Replacements in an antibody Fv against a Bradyrhizobium DUF6074 family protein

Target, the DUF6074 family protein (residues written without a prefix): MAEVLPFPIARRRDFIRKQATHAARMNPDAAVRYVERQLLAQRDAMRRRGIAESLINRELHGMTAAMYAEFLQARSVMGGA

Starting Fv (heavy chain H: and light chain L:, each numbered sequentially): VH: QVQLVQSGAEVKKPGASVKVSCKASGYFFGFPLLSWVRQAPGQGLEWMGVILPGIYTKYAQKLQGRVTMTTDTSTSTAYMELRSLRSDDTAVYYCARDIADYFIVWGQGTTVTVSS VL: DIQMTQSPSSLSASVGDRVTITCRASEDIDDYLSWYQQKPGKAPKLLIYAADKLETGVPSRFSGSGSGTDFTLTISSLQPEDFATYYCQQSDDSYTFGQGTKLEIK

Backbone model:
Amino acid sequence: MAEVLPFPIARRRDFIRKQATHAARMNPDAAVRYVERQLLAQRDAMRRRGIAESLINRELHGMTAAMYAEFLQARSVMGGA
Amino acid sequence: QVQLVQSGAEVKKPGASVKVSCKASGYFFGFPLLSWVRQAPGQGLEWMGVILPGIYTKYAQKLQGRVTMTTDTSTSTAYMELRSLRSDDTAVYYCARDIADYFIVWGQGTTVTVSS
Amino acid sequence: DIQMTQSPSSLSASVGDRVTITCRASEDIDDYLSWYQQKPGKAPKLLIYAADKLETGVPSRFSGSGSGTDFTLTISSLQPEDFATYYCQQSDDSYTFGQGTKLEIK
């Protein structure tokens, strides 16, 4: 079976920063919806590439935790700590 | 394995309050959003609200003012408190992981009975 | 508030039948619709998300279709374990469930 690799770490960091910056400019519920639709698209793309579900789940959990931390930080700066 | 384990059944009198817990274990895909949904006997599902810790909480308009959703990150536990209970609050209460506005993982449910 | 109307409220069908359940939204909800299966005494289980996408572990006999206001859940060949109540849910503005469709196996 051909090995299909998860989303590269470098693109992951850029993706996280871009989403957090965008989220800081939006209403919080709209921002979360936007980010989670992007995360679903990543999951679906990984599925299409044949990546194992356990690896997809582990990778997306890690990306999600990183995005949440960045979102909290961006909200704190914008929302007037 | 991803699991949501809820607290046990409750019997309450009208006017009292109830607080249901939901403990998460395992890794979840998505932000740590948690929704609460209830189901009265023989009835359909009714969404109650959603919490994303540190970001927002949103409640169903019907329940605004009577419901409070909180989390304790040290124990990975979410709580839903419903105050000023009425007999029509008798239901099974579920917590669910809310990812992109749909509920991928559900707790086992907590029966709350409100009777005089 | 967006109203979700399911049809029929109940139906009875035989193993092997093709079953169709519909859900109508009171306003355009794009593809923000999901379908759940609930067996007696159990929590609901997600079947379909984004109107037509099958969740992991759900049998391929289940399919969803529709966009806008009219949505359909189809079971292509009914199995005995498909006895359950089915709910649609909109998530375009807040969250609203349909009233449910009880599917009984003849």

However plausible, the structures and binding effects described here are computed predictions, not measurements.

Entry for the mutant with A to K at position H:100 and Y to F at position H:102. Predicted verdict: a severely impaired binder. In the starting CDR-H3, H:A100 lies against E36 and L40 and makes a backbone hydrogen bond to E36, while H:Y102 touches L40. The mutant has no reliable pose. Lysine may be too large for this close approach despite the nearby acid, but neither replacement is tested alone. The starting design remains the running best.

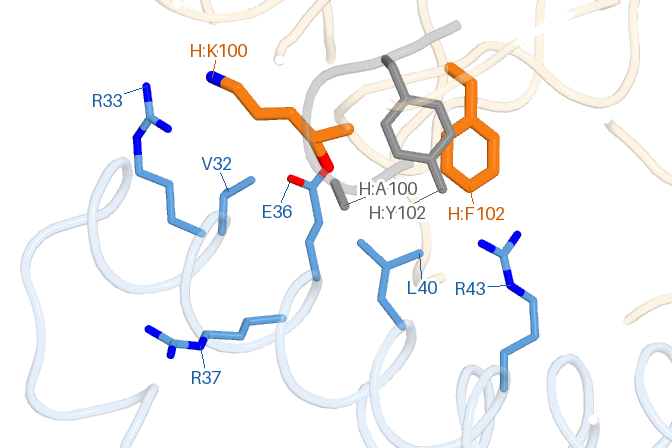
A to K at H:100 and Y to F at H:102 near E36, R37 and L40, with old side chains gray, new ones orange and target residues blue. Only one of the repeated predictions is pictured each time, with dashes for its possible hydrogen bonds; a bond that most other predictions lack is treated as absent in the text.

Relative to the running best, S to I at position L:91 seems to strongly disfavor complex formation in the model. This CDR-L3 serine makes a backbone hydrogen bond to R33, and the mutant cannot be placed with confidence. Isoleucine has the same backbone, so its branched bulk may be distorting the loop.

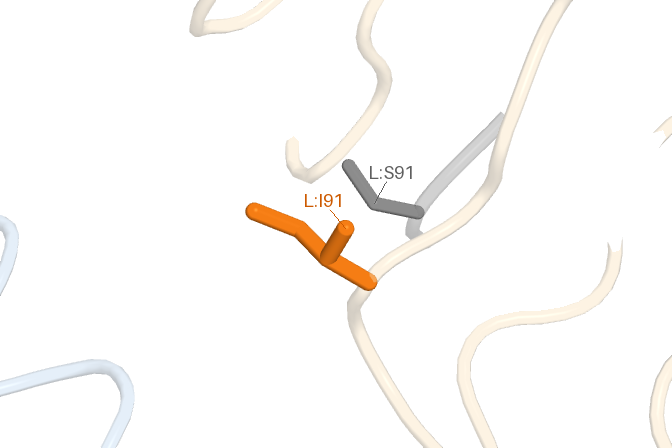
S to I at L:91, with no target residue near enough to draw.

For binding to the target, E to D at position L:55 is predicted to be highly detrimental. L:E55 in CDR-L2 forms a salt bridge with R43, whereas the mutant yields no dependable complex. Aspartate keeps the charge but is one methylene shorter, which suggests that reach matters here.

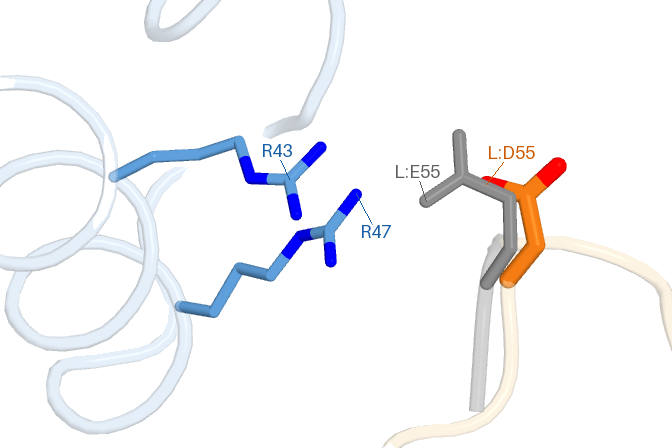
E to D at L:55, overlaid on the earlier pose beside R43 and R47.

Binding is examined for L to I at position H:34 with I to L at position H:99, and the computed result is a gain over the running best. H:34 has no stable target contact before or after, and H:99 only grazes E36 in both. Elsewhere, H:Y56 gains a hydrogen bond to D29, H:F29 leaves R43, and H:F31 loses its packing and backbone hydrogen bond with E36. Both swaps change shape at constant size and may adjust the loops indirectly, though the contacts do not clearly explain the gain. Both are carried forward.

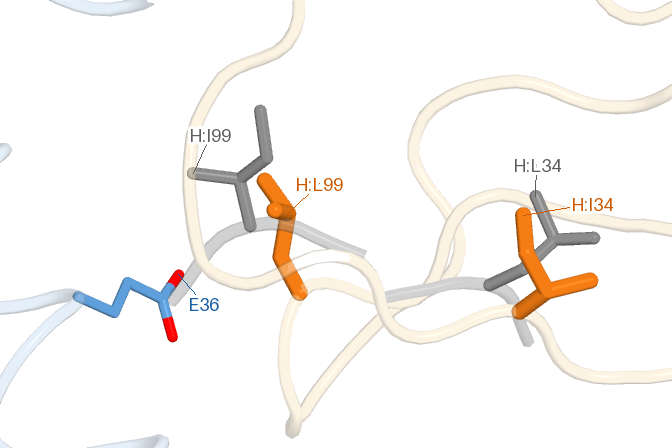
L to I at H:34 and I to L at H:99, shown with E36.

The predicted effect of G to L at position H:30 on binding, judged against the running best, is a large reduction. H:G30 in CDR-H1 makes a backbone hydrogen bond to T64, and no convincing pose emerges with leucine. Having no side chain probably lets glycine bend the loop close to the target helix.

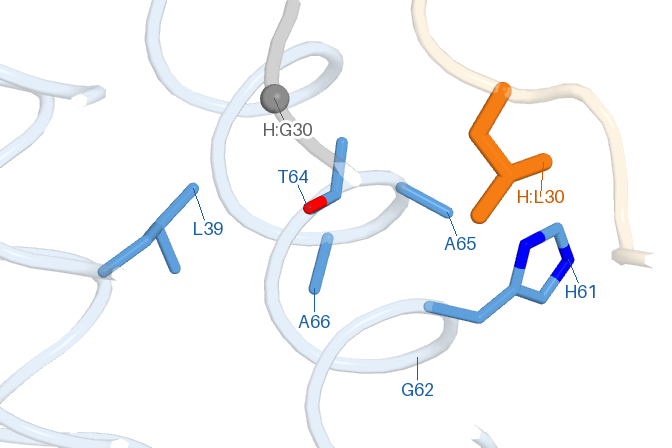
G to L at H:30, overlaid on the earlier pose near H61, T64 and A65.

In silico, the mutant with F to L at position H:29 and L to I at position H:33 has an affinity about on par with the running best. H:F29 contacts L39, L40 and L60, while leucine contacts R43 and L60. H:L33 rests against V32, while isoleucine only brushes V32 and E36. H:F31 recovers its E36 contacts and packs against T64, but H:Y27 leaves N57 and R58, and H:Y56 loses its hydrogen bond to D29. The changes appear to cancel, and the pair is not kept.

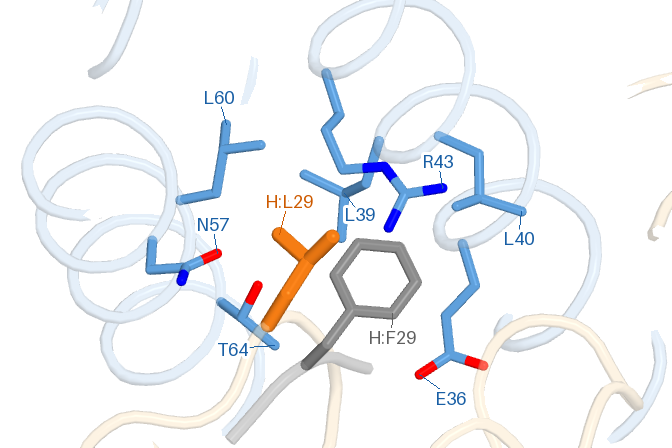
F to L at H:29 among L39, L40, R43 and L60.

Entry for the mutant with L to N at position H:33 and L to D at position H:99. Predicted verdict: a greatly impaired binder. H:L33 lies against V32 and H:L99 grazes E36, but the mutant's placement is uncertain. Asparagine is a poor partner for valine, and aspartate could repel E36, so either may contribute.

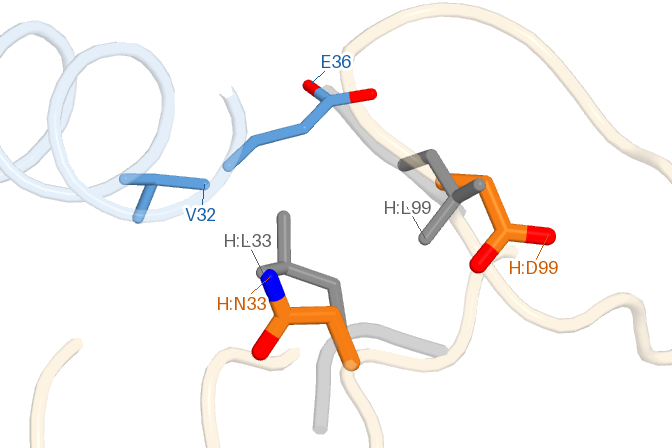
L to N at H:33 and L to D at H:99, overlaid on the earlier pose with V32 and E36.

Relative to the running best, F to Y at position H:28 with Y to E at position H:102 seems to disfavor the modelled complex. The backbone hydrogen bond from H:28 to H61 fades to a faint touch. H:102 has no persistent contact in either design. The pose shifts, H:Y27 leaves N57, and L:D31 gains a salt bridge with R37 that evidently does not compensate. The loss cannot be assigned to one replacement.

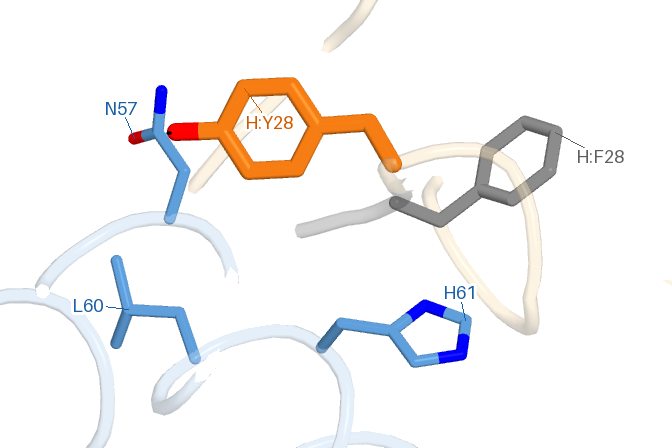
F to Y at H:28 beside N57, L60 and H61.

For binding to the target, P to L at position H:32 is expected to be very detrimental. The proline sits against Y68, and the leucine mutant has no trustworthy pose. A longer, branched side chain may fit poorly at this point in CDR-H1.

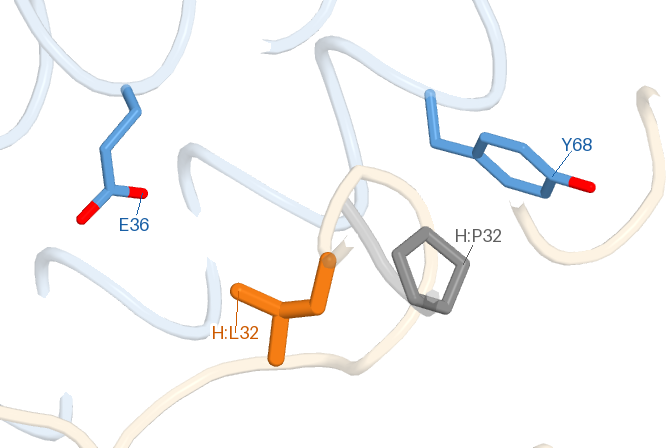
P to L at H:32 with E36 and Y68.

Binding is examined for F to Y at position H:29 with Y to D at position H:102, and the predicted result is a loss relative to the running best. H:29 trades the hydrophobic patch of L39, L40 and L60 for H61 and G62, perhaps because a hydroxyl is costly to bury among leucines. H:Y27 loses N57. H:102 makes no lasting contact before or after, but both mutants with an acid there fare worse, so its charge may share the blame.

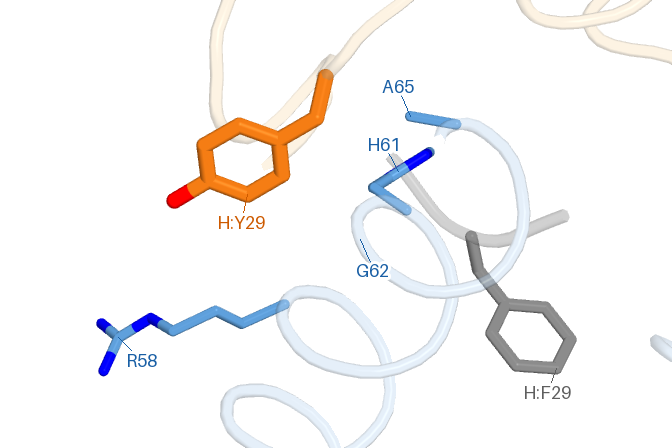
F to Y at H:29 near H61 and G62, with the old binder overlaid on the new pose.

The computed effect of F to Y at position H:28 with I to D at position H:55, judged against the running best, is a steep reduction in binding. H:F28 makes its backbone hydrogen bond to H61, and H:I55 in CDR-H2 nestles against P28, F71 and L72. No credible pose is found for the mutant. A charge on that nonpolar patch is a likely cause, although the H:28 tyrosine also appears in an earlier losing pair.

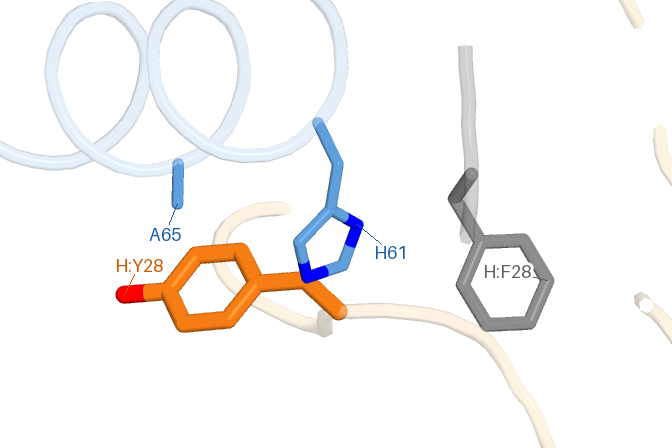
F to Y at H:28, overlaid on the earlier pose with H61 and A65.

In silico, P to I at position H:32 makes affinity decline sharply relative to the running best. Proline's contact with Y68 gives way to an unresolved complex. Together with the leucine result, this suggests that branched aliphatic side chains suit the position badly, hydrophobic though they are.

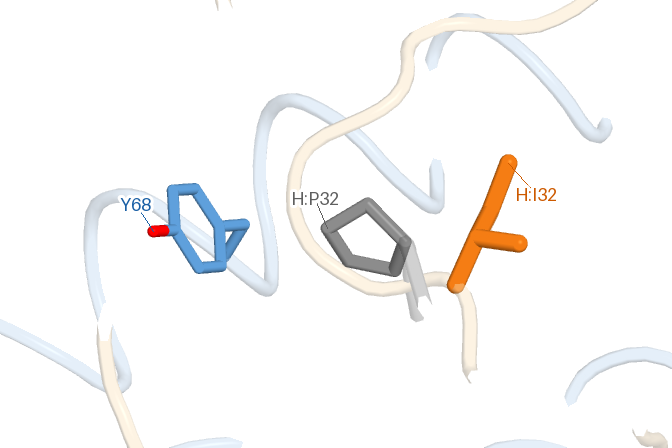
P to I at H:32 beside Y68.

Entry for the mutant with D to H at position L:92. Predicted verdict: an improved binder. The aspartate hardly reaches R33 despite its complementary charge, whereas histidine makes a backbone hydrogen bond to it. H:Y27 loses its contact with N57. Since the new bond involves backbone, the benefit may come from how CDR-L3 sits. L:H92 joins the running best.

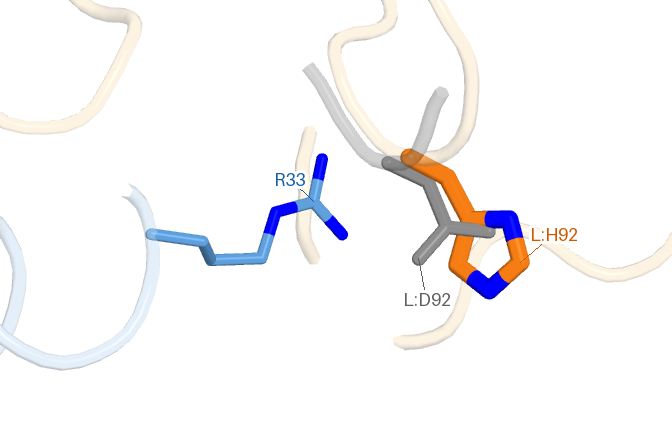
D to H at L:92 beside R33, with the old binder overlaid on the new pose.

Relative to the running best, F to Y at position H:31 with P to H at position H:32 seems to favor complex formation in the model. Going in, H:F31 only skims T64 and H:P32 no longer holds a stable contact. Tyrosine now lies against A65, and histidine lightly touches T64. H:Y27 regains N57, and H:L52 gains packing against V32. CDR-H1 may be settling better along the helix. Neither replacement can take sole credit, but proline is dispensable in this setting. Both are carried forward.

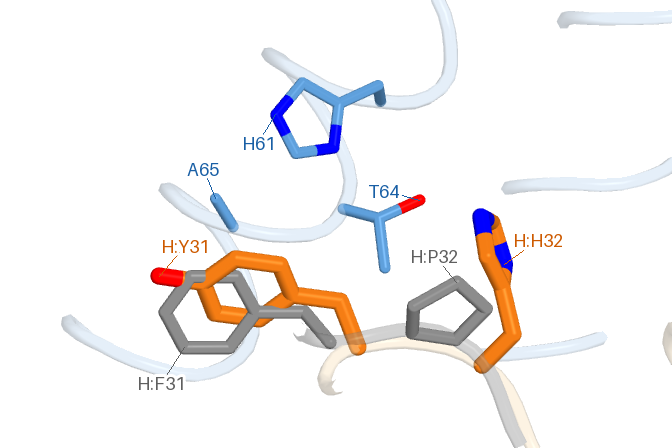
F to Y at H:31 and P to H at H:32 near H61, T64 and A65.

For binding to the target, Y to F at position H:31 with A to L at position H:100 is predicted to be strongly detrimental. H:Y31 contacts A65, and H:A100 fits against E36, R37 and L40 with a backbone hydrogen bond to E36. The mutant cannot be reliably positioned. Crowding at H:100 would also fit the earlier lysine result, though removing the H:31 hydroxyl may add to the loss.

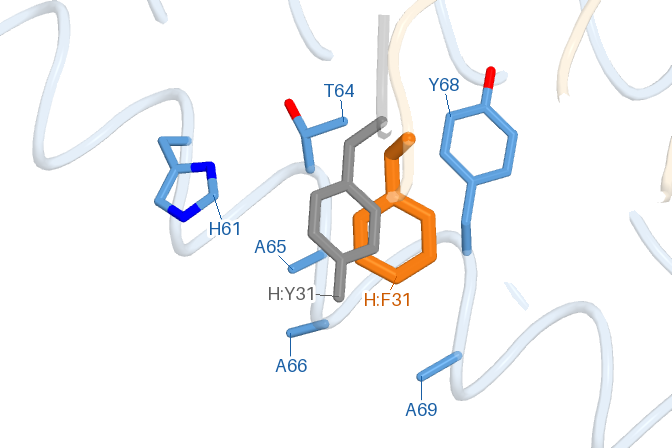
Y to F at H:31, overlaid on the earlier pose near T64, A65 and Y68.

Binding is examined for Y to K at position L:49, and the computed result is a large loss relative to the running best. This framework tyrosine lies against L40 and D44 and hydrogen bonds to R43 and D44. The mutant gives no dependable pose. Lysine could in principle pair with D44, but it lacks the ring and may be repelled by R43 and R47.

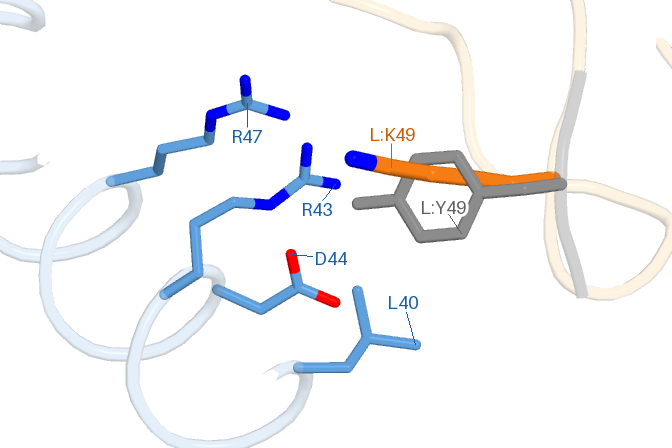
Y to K at L:49, overlaid on the earlier pose with L40, R43, D44 and R47.

The overall best carries F to Y at H:31, P to H at H:32, L to I at H:34, I to L at H:99 and D to H at L:92. It is predicted to bind far better than the start, with moderate confidence in its modelled interface.

Final sequence: VH: QVQLVQSGAEVKKPGASVKVSCKASGYFFGYHLISWVRQAPGQGLEWMGVILPGIYTKYAQKLQGRVTMTTDTSTSTAYMELRSLRSDDTAVYYCARDLADYFIVWGQGTTVTVSS VL: DIQMTQSPSSLSASVGDRVTITCRASEDIDDYLSWYQQKPGKAPKLLIYAADKLETGVPSRFSGSGSGTDFTLTISSLQPEDFATYYCQQSHDSYTFGQGTKLEIK

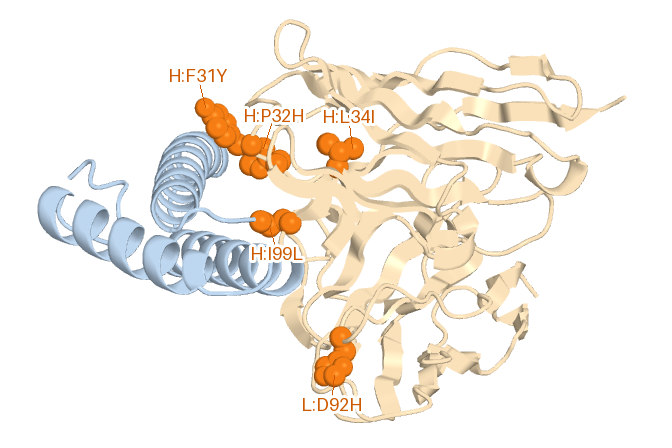
The whole final complex, with the target pale blue, the binder pale orange and side chains that differ from the start as orange spheres.

Against this target, the predictions favor aromatic and aliphatic side chains laid along the helices. H:Y27, H:F28 and H:Y31 cover N57, R58, H61 and A65. H:L33, H:L52, H:I55 and H:Y56 cover P28, V32, Y68 and L72, while H:L99, H:A100, H:Y102 and L:Y49 gather around L40.

They also favor matched polar partners: H:K58 and H:Y56 for D29, H:D101 for R33, a full-length glutamate at L:55 for R43 and R47, and tyrosine at L:49 for R43 and D44. Backbone hydrogen bonds link H:A100 to E36, and L:S91 and L:H92 to R33.

The predictions argue for keeping H:30 and L:91 small, and against leucine or isoleucine at H:32, a shorter acid at L:55 and lysine at L:49. Less firmly, because the evidence comes from paired replacements, they disfavor bulk at H:100, added polarity at H:28, H:29 and H:33, and acids at H:55, H:99 and H:102.